A minibinder against a leafhopper lysozyme

The surface covered by this binder was a largely acidic patch of loops and helices, with a few hydrophobic side chains and exposed backbone groups among its aspartates and glutamates. It belonged to invertebrate-type lysozyme 6-like isoform X1 from Macrosteles quadrilineatus. Every structure and outcome here was predicted, and none was measured.

Target sequence: MKRILVLVCLIYFSKAVYTKEHSQLVSEECLDCLCQLLTKCDLYRGCQNGDCGPFGVTMPFWEDAVGIQDQDGAKRNDPKLISEYEKCATDLICTTKAIQNYMELYKRDCNKDGVIDCLDFAAIHTQGPTGCLNQPFPEKKKNFMENCLEENMSGIYSVKMRELAELETVQQLQGDMSQCQYP

Starting binder, 65 residues: MRFDPSRREDAADFLAYLAERRPDVAGLTEADVEEVLRERYPGYTDKAYRRYARFGLRLLRRLLA

At the start, binder R7 and R8 lay against target Q24, L25, S27 and E29. Binder residues from Y44 to Y52 covered the target loop from N111 to D117, and the later turns of binder helix 3 followed target L149 to N152. Each mutant was made from, and compared with, the best design so far, called the baseline. Edits always name binder residues.

1. R58K/R62F scored far below the baseline. In helix 3, binder R58 had formed a salt bridge with target E150, while binder R62 had hydrogen-bonded to that residue's backbone and rested against target E151. The mutant could not be placed reliably, so its contacts were unknown. Lysine kept a positive charge and phenylalanine removed one, but the pair did not separate their effects.

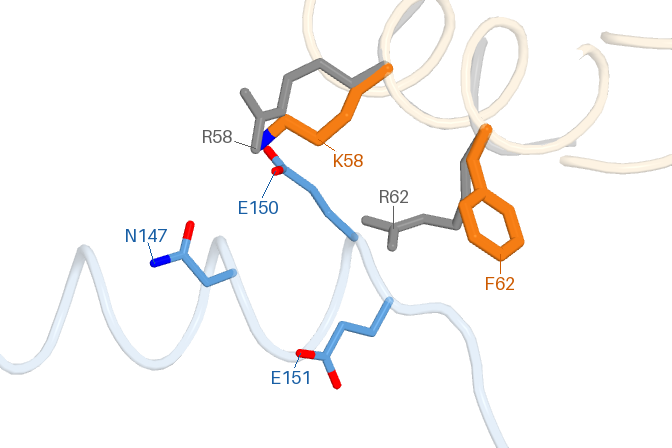
R58K/R62F overlaid on the earlier pose near target N147, E150 and E151, with old side chains gray, new ones orange and target residues blue. Only one of the repeated predictions is pictured each time, with dashes for its possible hydrogen bonds; the text follows the consensus of the predictions, so the two can differ.

2. L15M left predicted binding essentially unchanged. The helix 1 leucine had only grazed target L7, and methionine found no lasting contact. Binder Y52 lost its contacts with target V115 and D117, and binder L59 left target N152, which suggested that these interactions could be spared here. The edit was not kept.

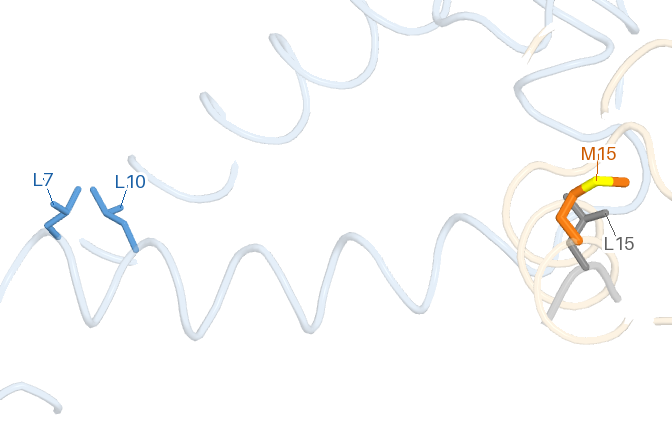
L15M with target L7 and L10.

3. With A26F/L63G, predicted affinity was lower. Neither position touched the target steadily before or after, so the contacts offered no explanation. Glycine may have loosened the end of helix 3, or phenylalanine may have fitted its binder loop poorly.

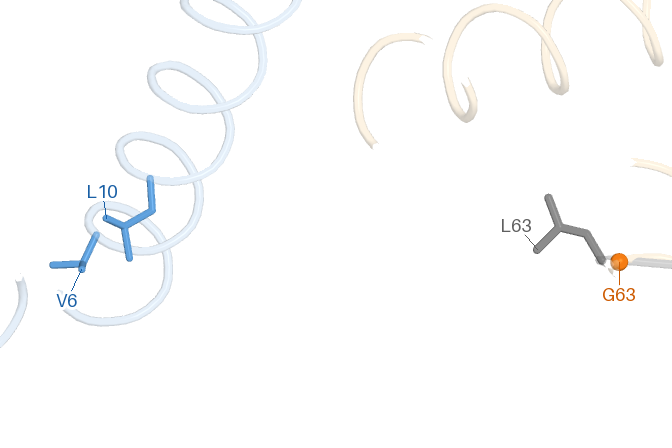
L63G with target V6 and L10.

4. K47R sharply reduced predicted binding. The lysine, early in helix 3, had hydrogen-bonded to the backbone of target N111 and leaned on target D113. With arginine, no dependable binding arrangement emerged. Since the charge was preserved, the larger, flat guanidinium group may have suited this target loop less well than a compact amine.

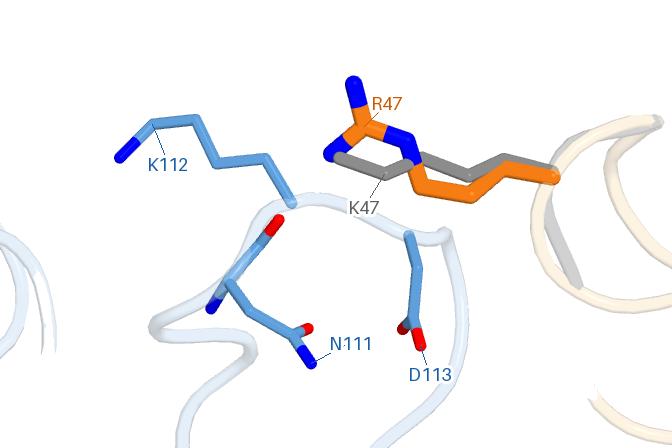
K47R superimposed on the earlier pose beside target N111, K112 and D113.

5. For T45V, predicted affinity was much lower. This threonine, in the loop before helix 3, had made a hydrogen bond to the backbone of target D113, and the mutant's position on the target was uncertain. Valine offered nearly the same shape without a hydroxyl, pointing to that polar group as the likely requirement.

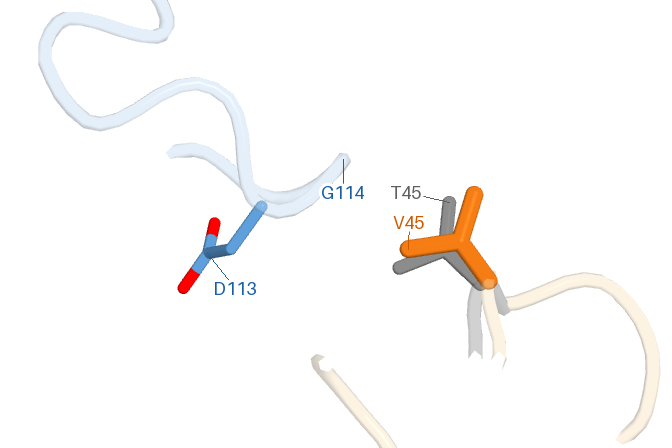
T45V overlaid on the earlier pose near target D113 and G114.

6. R8K scored far below the baseline. From helix 1, the arginine had formed a salt bridge with target E29, lain against target N152 and hydrogen-bonded to the backbone of target M153. The lysine mutant had no well-defined complex. A shorter side chain with fewer hydrogen-bond donors probably could not link these separate target segments.

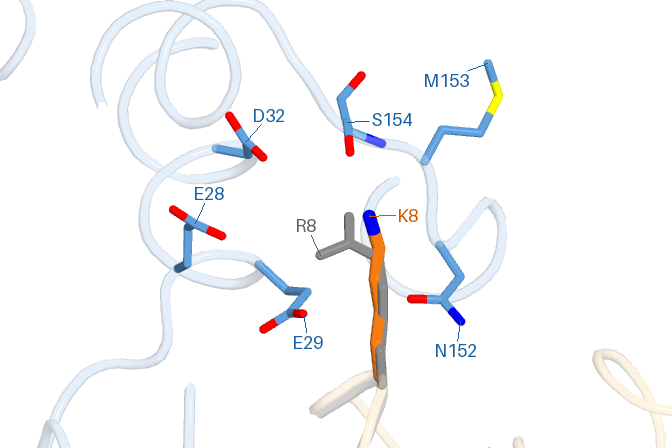
R8K among target E28, E29, D32, N152, M153 and S154.

7. A19R/L59A greatly reduced predicted binding. Binder A19 in helix 1 had made no regular target contact, whereas binder L59 in helix 3 had rested on target N152. No trustworthy placement remained. Arginine might have disturbed the binder's fold, or alanine might have left a gap at the interface, but neither edit was tested alone.

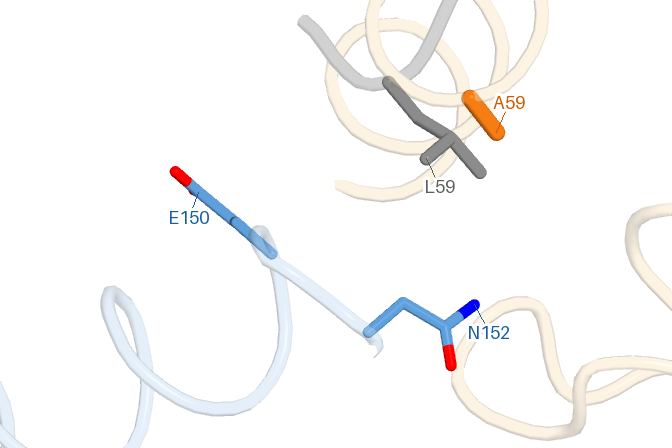
L59A with target E150 and N152.

8. Predicted affinity for L15F/K47R was far lower. Binder L15 had been marginal to the interface and binder K47 had engaged target N111 and D113, while the new contacts could not be assigned. K47R alone had caused a similar drop in mutant 4, so this result said little about L15F.

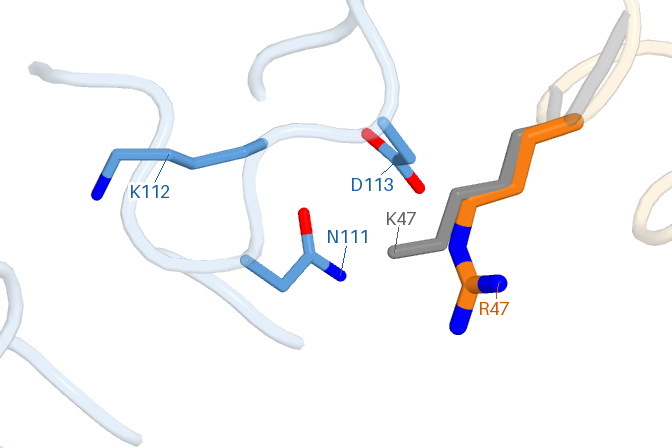
K47R set onto the earlier pose with target N111, K112 and D113.

9. R8F/R51M scored well below the baseline, a large drop. Binder R8 had paired with target E29, and binder R51 in helix 3 had formed salt bridges with target D113 and D117 while touching target L119. The mutant settled into no clear orientation. Removing positive charge opposite these acids was a plausible cause, although the share due to R51M stayed unknown.

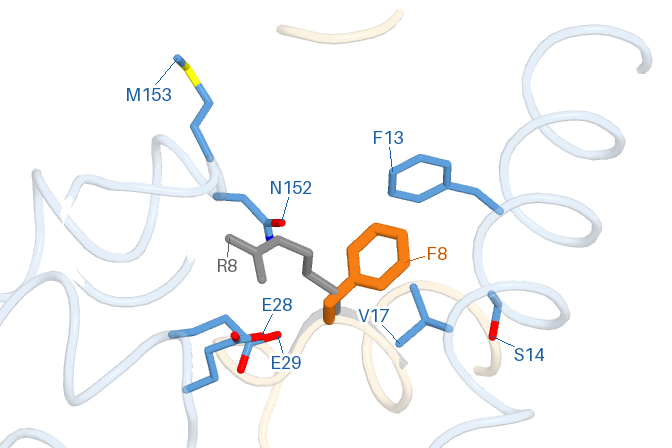
R8F overlaid on the earlier pose among target F13, S14, V17, E28, E29, N152 and M153.

10. With R62Y, predicted binding was strongly reduced. The arginine had engaged target E150 and E151, and the tyrosine mutant could not be positioned with confidence. Both mutants with an aromatic ring here had now fared badly, suggesting that these glutamates favored a flexible, positive partner.

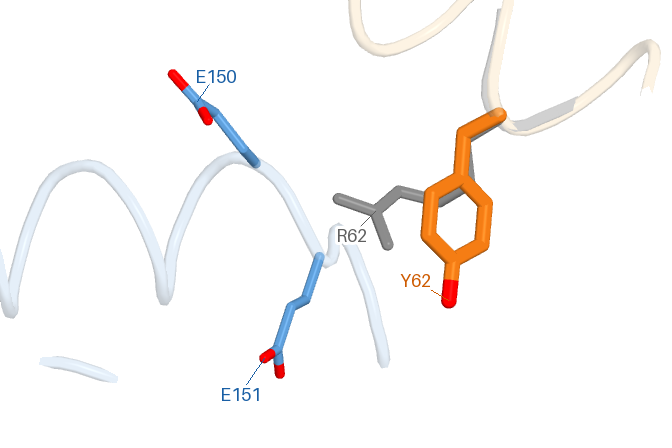
R62Y superimposed on the earlier pose beside target E150 and E151.

11. R58L gave a much lower predicted affinity. Leucine had no means of replacing the salt bridge to target E150, and the modelled complex became unreliable. Hydrophobic bulk was apparently no substitute for charge at this point on helix 3.

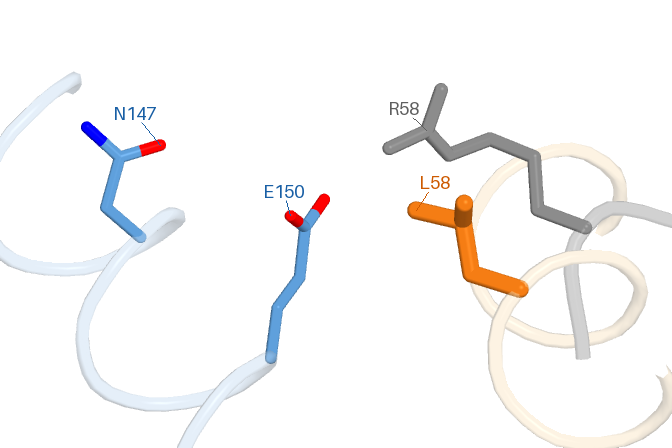
R58L with target N147 and E150.

12. The R54Y mutant scored far below the baseline. This helix 3 arginine had held no persistent target contact, so direct interactions did not explain why the mutant lacked a clear binding mode. Longer-range attraction to the acidic surface, or a role within the binder's own fold, remained possible.

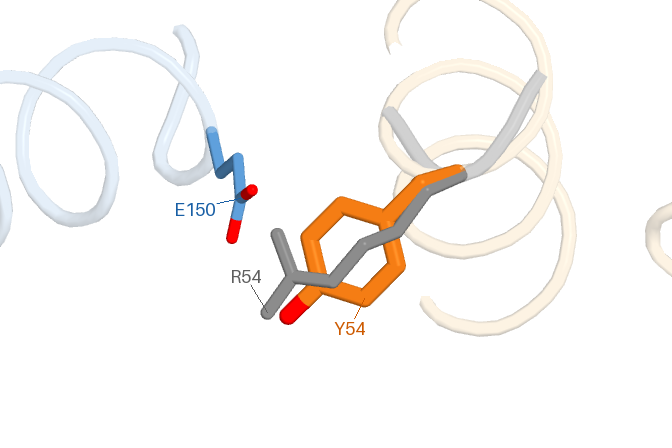
R54Y set onto the earlier pose near target E150.

13. L59K improved predicted binding. Like leucine, lysine lay against target N152, but it also hydrogen-bonded to the backbone of target L149. Nearby, binder R62 gained packing and a salt bridge with target E150. Lysine probably suited this site because its carbon chain preserved the packing while its amine could reach backbone carbonyls at the end of a target helix. This mutant replaced the starting design as the baseline.

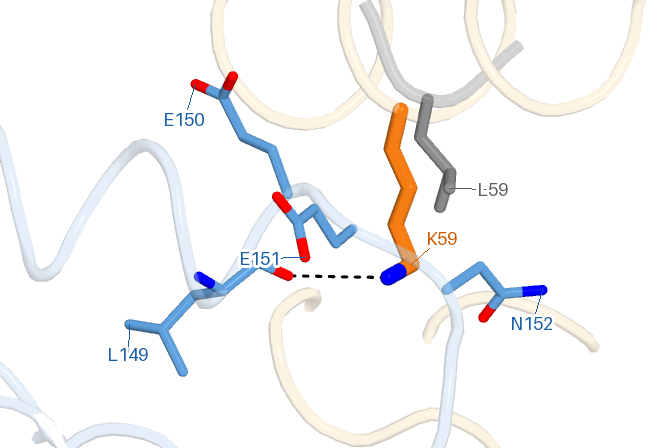
L59K with target L149, E150, E151 and N152.

14. With G56L, predicted affinity was higher. Neither residue at this helix 3 position made sustained contact with the target. Relative to the L59K baseline, binder K47 gained a hydrogen bond to the backbone of target N111, while bonds from binder Y52 to target D117 and from binder K59 to target L149 disappeared. These shifts did not clearly account for the gain; leucine may instead have steadied a helix that glycine had left flexible. The edit was carried forward with L59K.

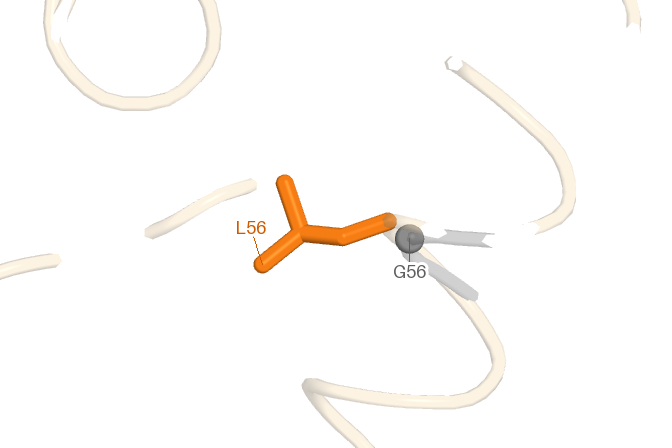
G56L, with no target residue near enough to be drawn.

15. L15F/Y44F scored above the baseline. Binder position 15 stayed clear of steady target contact, and binder F44 sat against target V115 as the loop tyrosine had, so that packing needed no hydroxyl. Binder K59 exchanged a hydrogen bond to the backbone of target E150 for one to target L149. Better internal packing or a more hydrophobic partner for the valine could have helped, but neither edit could be credited alone. Both joined the baseline.

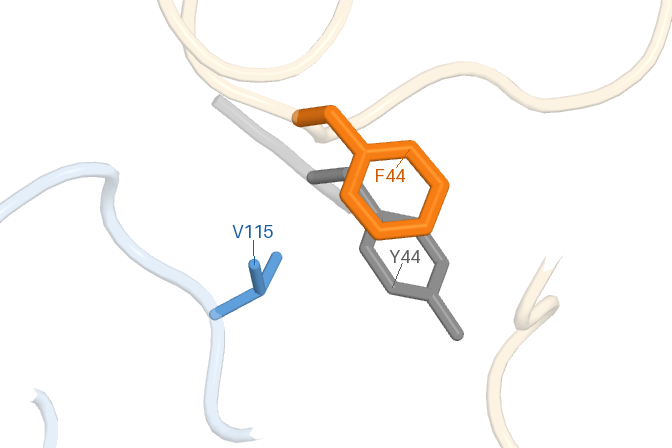
Y44F beside target V115.

16. After R58K, predicted binding was about the same. Lysine retained both the packing and the salt bridge with target E150, and the close approach of like charges between binder D4 and target D117 vanished without evident benefit. Set beside R58L, this suggested that positive charge mattered more than the choice of basic residue. It also cast suspicion on R62F in mutant 1, although that baseline had been different. The edit was not kept.

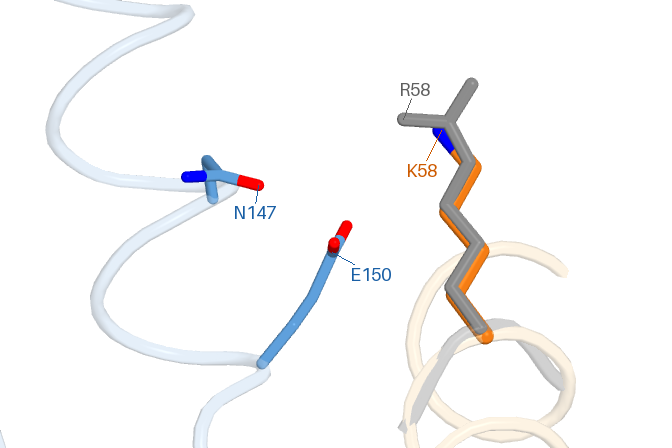
R58K with target N147 and E150.

The best design overall was mutant 15, which carried L15F/Y44F/G56L/L59K and scored far above the starting design.

Final sequence: MRFDPSRREDAADFFAYLAERRPDVAGLTEADVEEVLRERYPGFTDKAYRRYARFLLRKLRRLLA

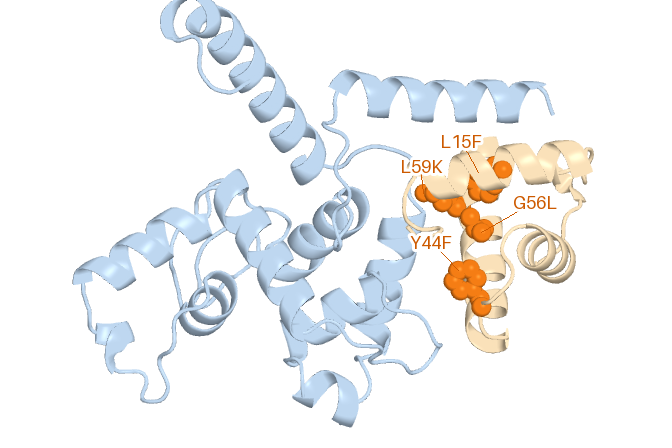
The whole final complex, with the target pale blue, the binder pale orange and the side chains that differ from the start as orange spheres.

The predictions favored a binder that met this acidic surface with positive side chains and hydrogen bonds to exposed backbone. Arginine was preferred at binder position 8, linking target E29 to N152 and M153, and at binder position 62, which ended up paired with target E150 and E151. Binder R51 bridged target D113 and D117, though it was never edited alone. Lysine was preferred over arginine at binder position 47 and over leucine at 59, while either basic residue served at 58 in the final background. Binder position 45 appeared to need threonine's hydroxyl.

Aromatic rings supplied hydrophobic packing, with binder F44 and Y52 on target V115 and binder F55 on target L149, although only position 44 was varied. Away from the contacts, the predictions favored leucine over glycine at binder position 56 and arginine over tyrosine at 54. They argued against replacing the basic residues facing this surface with hydrophobic or aromatic ones, and against assuming that lysine and arginine were interchangeable where the side chain reached the target's backbone.